Designing a minibinder against myotubularin related protein 7

The target is myotubularin related protein 7: MEHIRTPKVENVRLVDRVSPKKAALGTLYLTATHVIFVENSPDTRKETWILHSQISTIEKQATTATGCPLLIRCKNFQIIQLIIPQERDCHDVYISLIRLARPGS

The starting binder is: GFLKAIKKQAKKRSKKELKEVEKMFDNLNKEGIYDLASAEDIKKGKYVFLVPDKKTKTVVVFWSENGKNRIKELSKKEQKEAKKVFKEVRKAQ

Co-folded model of the target and the binder:
Amino acid sequence: MEHIRTPKVENVRLVDRVSPKKAALGTLYLTATHVIFVENSPDTRKETWILHSQISTIEKQATTATGCPLLIRCKNFQIIQLIIPQERDCHDVYISLIRLARPGS
Amino acid sequence: GFLKAIKKQAKKRSKKELKEVEKMFDNLNKEGIYDLASAEDIKKGKYVFLVPDKKTKTVVVFWSENGKNRIKELSKKEQKEAKKVFKEVRKAQ
């Protein structure tokens, strides 16, 4: 089983760049098979699930005042941007996703 | 519900693995995710994930049910109930 350095990251913003709307604030969870983002909204608690095998590329972008952007491109041409508040968490997520999203054949 | 999903996946685990999950509930100082599903179960859309949060002393459970993804943050009572399920399955092995 691949090593997951940080299984839960709070205060992550999710932007769906295919349908650009205001960023959703939520919590990012990493499992052995999925990236899971859960909105903090107490009314909706919307979830976004990405199967690691469906990820094409993962790109860590330069840290800004708003946080560390992580760009995820999926095989179905979905593009999702996560904005992670702490650089250390962003690095840990990036390394974990690179290891987990590698083609398993 | 989540207890039924946990029990179903727990039956596929070894006594050692179940003891580690029980220990997770006793000691949330360990970081990590407990995936109770095999790769084969995931292909069939049947999974349970336990994500401990040592800061809040909670456990978030993700599971599949009738093709739908479910999530629940466990209260202390629900954590005790989940732990009891692992003990029951382990004893039956």

All structures here are modeled, and every effect on binding is an estimate that has not been tested by experiment.

Should we expect the binder edits F49→E/V51→I/N69→P to leave binding intact, or change it? They change it for the worse, by prediction. In the parent sequence, our best design so far, these strand residues lie against the target's T31, Y29 and W49. The mutant has no reliable pose. A charge beside an aromatic ring or a proline in a strand could each be responsible.

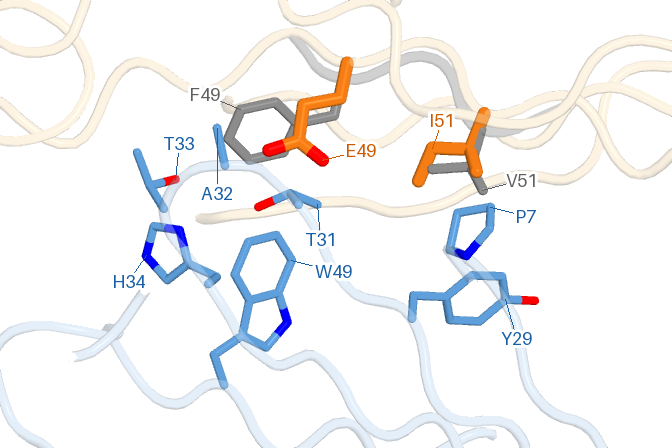
F49→E and V51→I overlaid on the parent's pose near target Y29, T31 and W49, with old side chains gray, new ones orange and target residues blue. Here and below, any dashes link polar atoms that lie close in one sampled model; only those that persist from model to model count as bonds in the text.

Does V60→H gain or lose affinity? It loses predicted affinity. The valine, on the binder's second strand, rests against target Y29, and with histidine the model cannot settle on a complex. A larger, more polar ring probably fits this spot poorly.

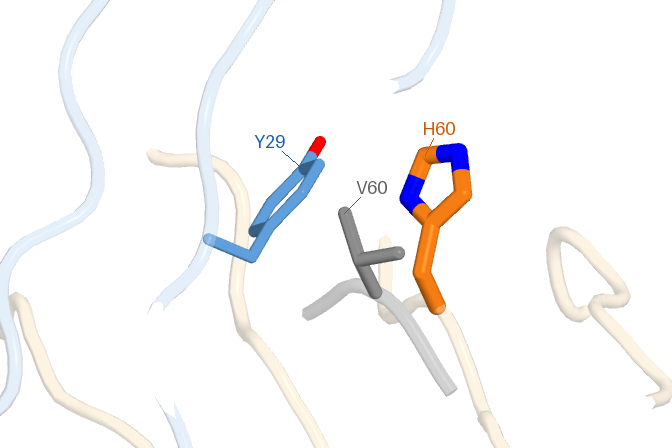
V60→H beside target Y29.

Is N69→L an improvement on the parent sequence? No, it is predicted to be a long step backward. The asparagine, on the third strand, lies against target W49. Leucine might seem a natural partner for tryptophan, yet no dependable pose emerges, and the contacts do not say why.

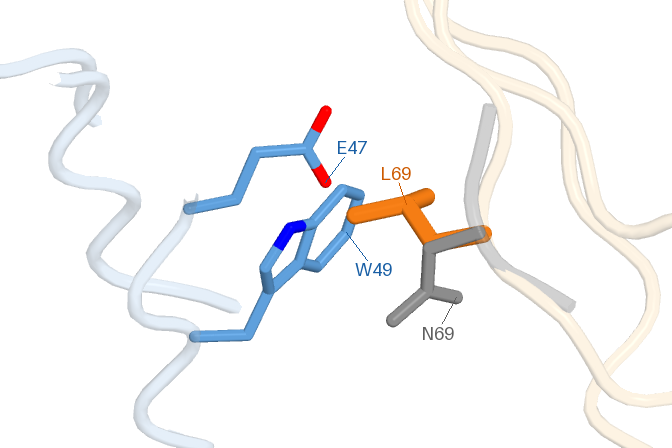
N69→L overlaid on the parent's pose near target E47 and W49.

Where does I33→T/F49→W/F62→M land relative to the parent sequence? Far below it in predicted binding. The binder's loop residue I33 meets target I4, P7, L30 and T31, while its F49 and F62 cover a patch around target W49. With all three changed, the placement becomes uncertain and we cannot single out a cause.

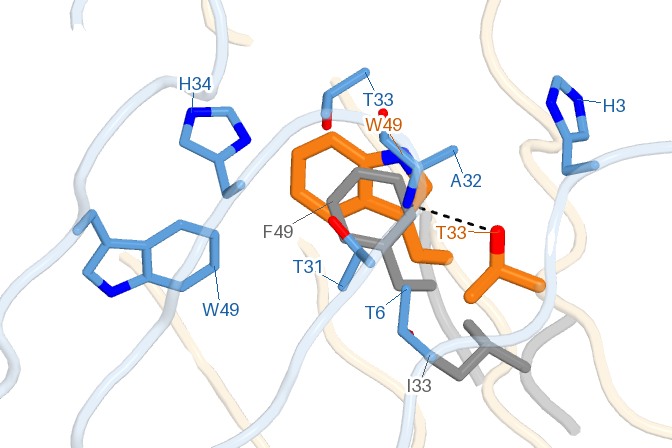
I33→T and F49→W near target H3, T31 and W49.

True or false: with F62→W/I71→K, the binder no longer binds as well? True, it is predicted to bind much less well. Binder F62 sits among target Y29, I36 and W49, and I71 touches target V38. No convincing pose remains, perhaps because this largely nonpolar surface cannot take the added bulk or the charge.

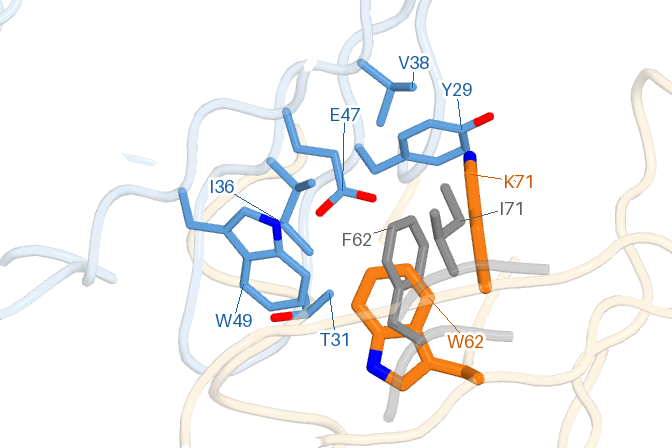
F62→W and I71→K overlaid on the parent's pose near target Y29, I36, V38 and W49.

Will E31→D/Y34→F change binding? Yes, for the better in the prediction, and this mutant becomes the parent sequence. Neither of these loop positions had a steady contact. Now D31 grazes target R5 and F34 packs against target M1, although binder D35 loses its hydrogen bond to the backbone of target A32. Phenylalanine against methionine is a plausible gain, but the edits came together.

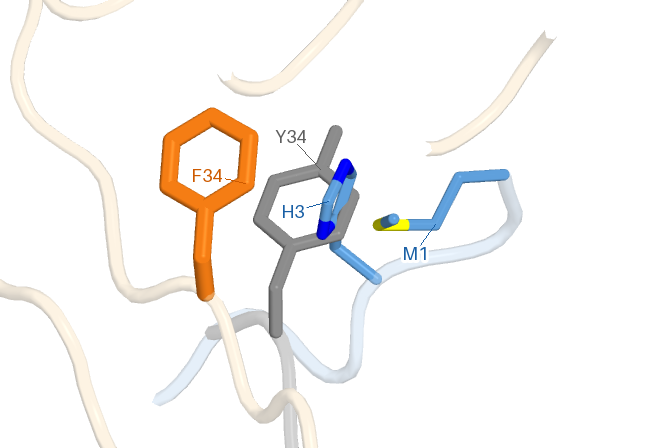
Y34→F near target M1 and H3.

What about F34→L/I71→L: affinity gained or lost? Predicted affinity drops sharply. Binder F34 was against target M1, and I71 against target V38 and E47. Both replacements are hydrophobic, yet the pose becomes unreliable, which suggests that shape matters at one or both sites.

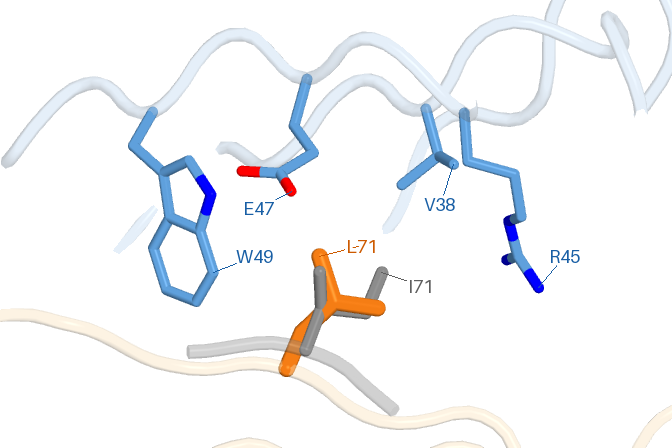
I71→L overlaid on the parent's pose near target V38, E47 and W49.

Does G32→V/F49→S/V51→I improve on the parent sequence? Yes, it is a predicted improvement, and we carry all three edits forward. On the binder's first strand, I51 keeps target Y29 and uses its extra carbon to reach P7, while the small S49 still meets target T31. Loop position 32 trades a light touch on target R5 for one on P7. Binder D35 regains its bond to target A32, and F62 picks up target T31. The set may simply seat the sheet better. Notice that V51→I also appeared in our first mutant, so its company matters.

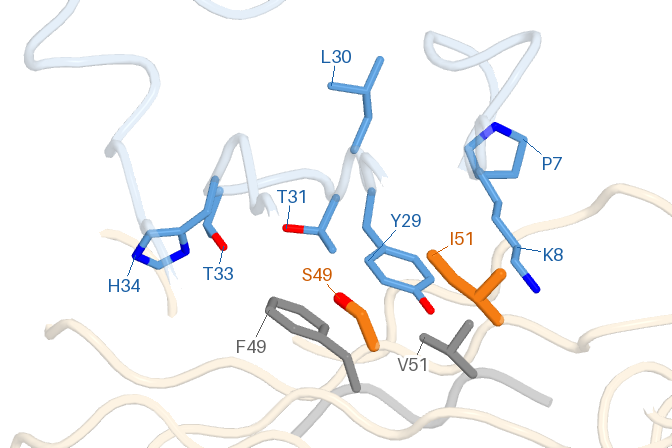
V51→I and F49→S near target P7, Y29 and T31.

Where would you place R13→Q/F34→Y/I51→V against the parent sequence? Below it, says the prediction. Binder Q13 brushes target M1, Y34 touches both M1 and H3, and new hydrogen bonds form to target E2 and H3. But V51 no longer reaches target P7, and binder I33 leaves target I4. The lost nonpolar packing may outweigh those additions.

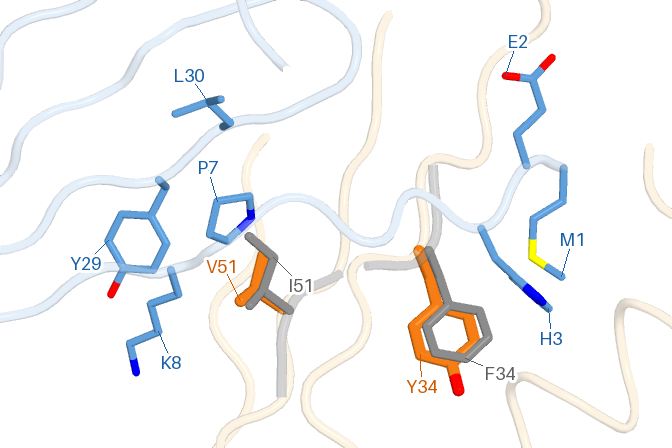
I51→V and F34→Y near target M1, H3, P7 and Y29.

True or false: V32→G/F34→Y/D35→P weakens binding? True, and the predicted loss is large. Binder Y34 stays on target M1, but proline cannot make the hydrogen bond that D35 made to target A32. The loop finds new contacts with target E2 and P7, while binder Y47, S49 and I51 lose target W49, T31 and Y29 respectively. Altering the loop's flexibility seems to unseat the strand.

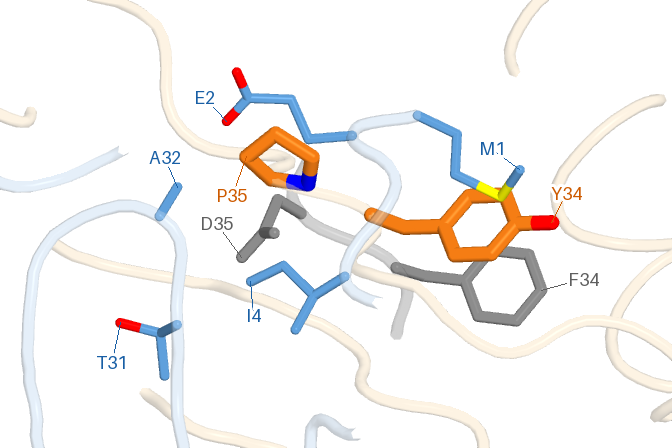
D35→P and F34→Y near target M1, E2 and A32.

Should D35→F alone leave binding intact? No, predicted binding becomes much worse. The ring packs on target A32 and T33 but cannot hydrogen bond to the backbone, and binder Y47 again loses target W49. This loop position appears to need a small polar group more than extra surface.

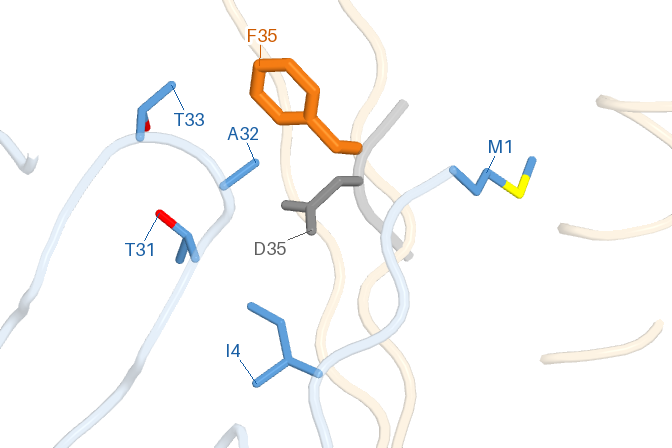
D35→F near target A32 and T33.

Does affinity rise or fall with V32→T/D53→L/I71→V? It falls steeply in the prediction. Binder V32 only skimmed target P7, but D53, on the first strand, formed a salt bridge with target K8, and I71 lay against target E47 and W49. The mutant cannot be placed with confidence. Losing the charge pair is one possible reason, and shortening I71 another.

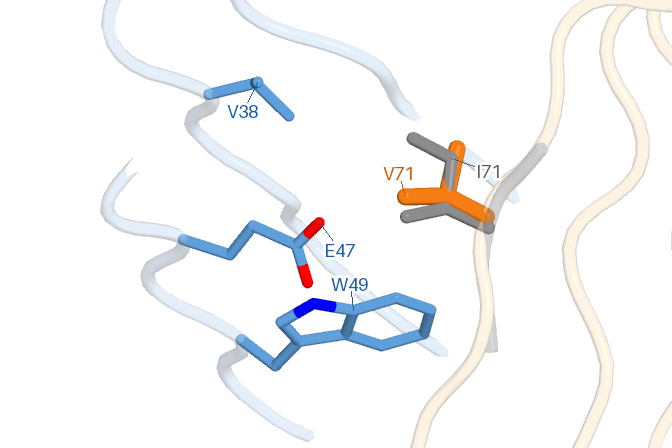
I71→V near target V38, E47 and W49.

Is Y47→L a step forward? No, it is a large predicted step back. The tyrosine, on the first strand, spans target T33, H34 and W49. Leucine keeps W49 and touches T31 but gives up T33 and H34, and binder I71 also slips off target W49. A broad ring apparently covers this patch better.

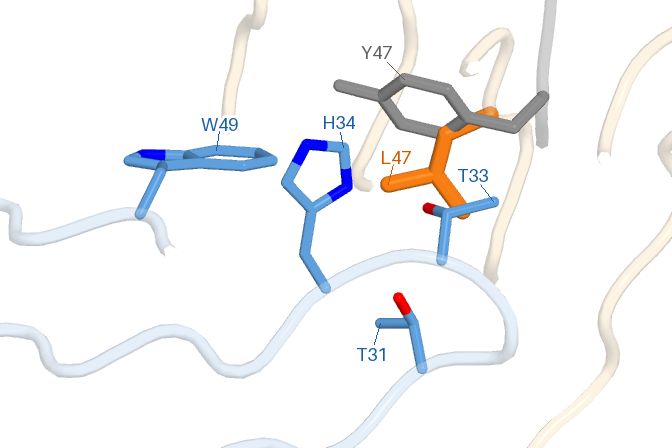
Y47→L near target T31, T33, H34 and W49.

Does D53→Y/K55→N land above or below the parent sequence? Far below, by prediction. Binder D53 paired with target K8, and K55, in the adjoining loop, with target E10. Neutral replacements can form neither salt bridge, which may be why no trustworthy pose is found.

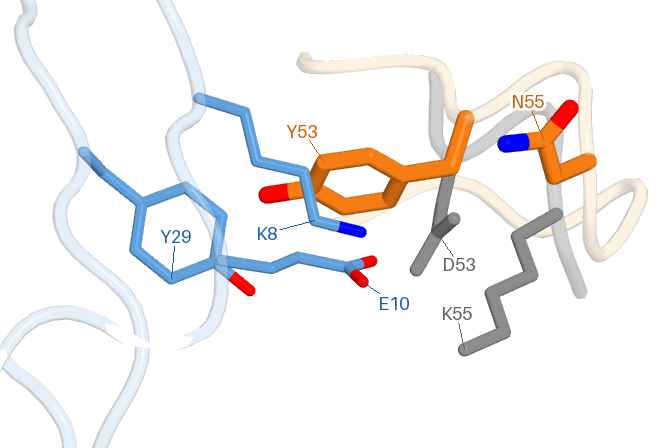
D53→Y and K55→N overlaid on the parent's pose near target K8 and E10.

True or false: with I51→K, the binder falls short of the parent sequence? True, it is expected to bind far less well. The isoleucine packed against target P7 and Y29, and with lysine the pose is in doubt. Those rings offer a positive charge no acidic partner, so the site likely favors a nonpolar residue.

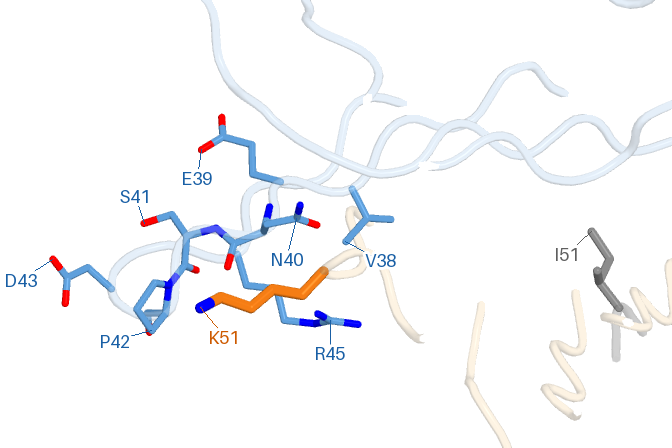
I51→K overlaid on the parent's pose, with target V38, E39, D43 and R45 among the residues drawn.

What should we expect from I33→F/D35→M? A large change for the worse in predicted binding. Binder F33 keeps target I4 and T31 and adds E2 and A32, but loses P7. M35 lies on target A32 and T33 without the backbone hydrogen bond. That resembles D35→F, so we cannot assume the phenylalanine is at fault.

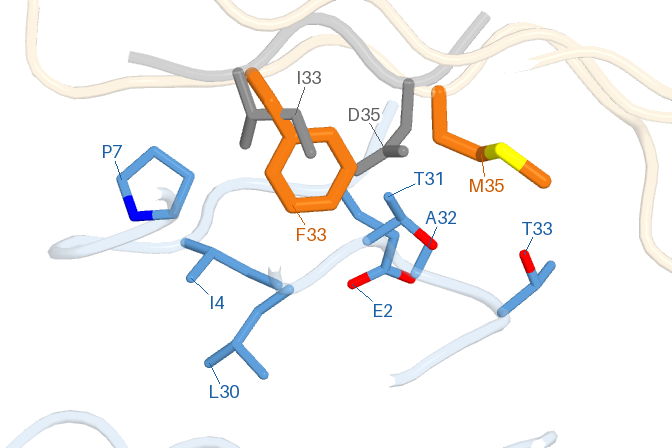
I33→F and D35→M near target E2, I4, A32 and T33.

Does D31→Q/D53→T gain or lose affinity? It loses a great deal of predicted affinity. Binder Q31 packs more fully on target P7, and T53 hydrogen bonds to target K8 while removing a negative charge near target E10. That sounds attractive, but the salt bridge is gone, and a neutral bond may be a poor substitute.

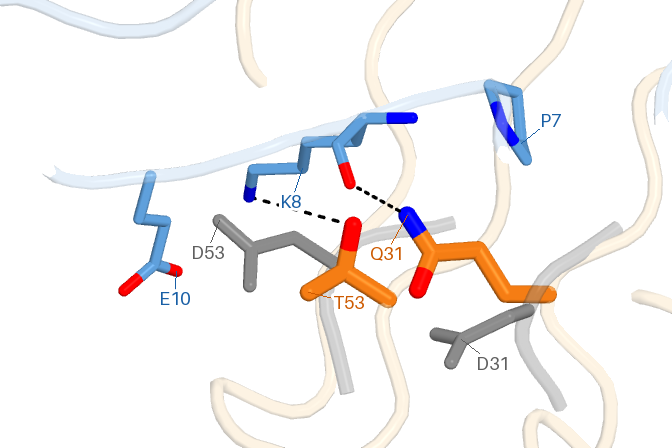
D31→Q and D53→T near target P7, K8 and E10.

Is Y47→L/I71→G better than the parent sequence? No, it is predicted to be much worse. Binder L47 holds only target W49, and G71, with no side chain, leaves W49 and just grazes target R45 and E47. Binder F62 gains target V38, but both it and S49 lose target T31. Since Y47→L was costly alone, the glycine's share is unclear.

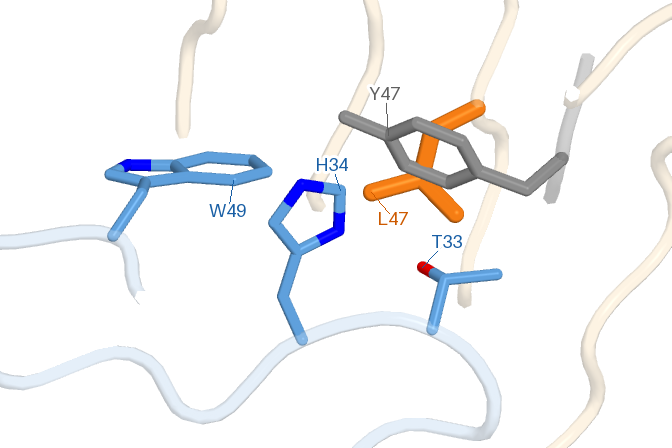
Y47→L near target T33, H34 and W49.

And where does I33→S land? Far above the parent sequence in predicted binding, so we keep it. Isoleucine packed on target I4, P7 and T31. Serine retains only I4 of these, but hydrogen bonds to that residue's backbone through both its side chain and its own backbone, which also bonds to target H3. Binder R13 and E20 now pack on target M1, and E20 bonds to H3. The small polar residue probably lets the target's N-terminal segment draw close along the loop.

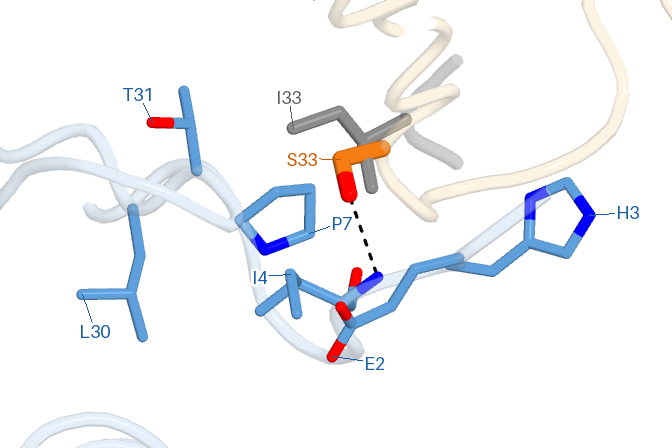
I33→S near target H3, I4, P7 and T31.

This mutant is the best overall, with a confidently modeled interface and far better predicted binding than the start. It carries E31→D/G32→V/I33→S/Y34→F/F49→S/V51→I, and its sequence is: GFLKAIKKQAKKRSKKELKEVEKMFDNLNKDVSFDLASAEDIKKGKYVSLIPDKKTKTVVVFWSENGKNRIKELSKKEQKEAKKVFKEVRKAQ

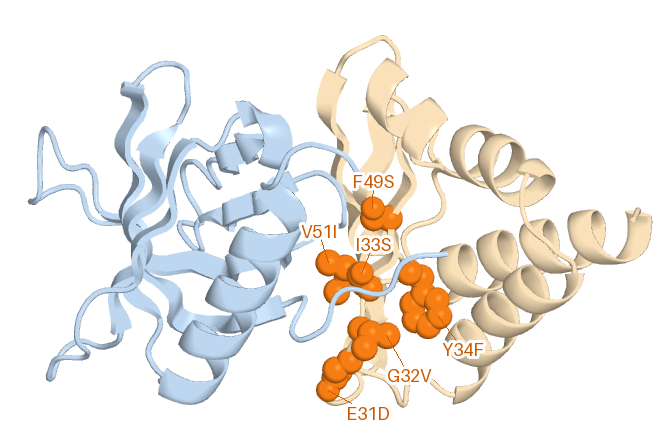
The whole final complex, with the target pale blue, the binder pale orange and side chains that differ from the start as orange spheres.

So what does this target want? Along its N-terminal segment, the predictions favor a binder loop that offers hydrogen bonds: serine at 33 for target H3 and I4, and aspartate at 35 for the backbones of target E2 and A32. Target M1 is covered by binder F34, R13, E17, E20 and V21.

Across the target's sheet, they favor aromatic rings at binder 47 and 62 around target W49, with N69 and I71 alongside. They also favor isoleucine at 51 for target P7 and Y29, and valine at 60, while a small serine at 49 suffices for target T31. At the edge, they favor keeping binder D53 and K55 opposite target K8 and E10, though neither was edited alone.

The predictions argue against lysine at binder 51, histidine at 60, leucine at 47 or 69, and trading the polar contacts of D35 or D53 for hydrophobic bulk.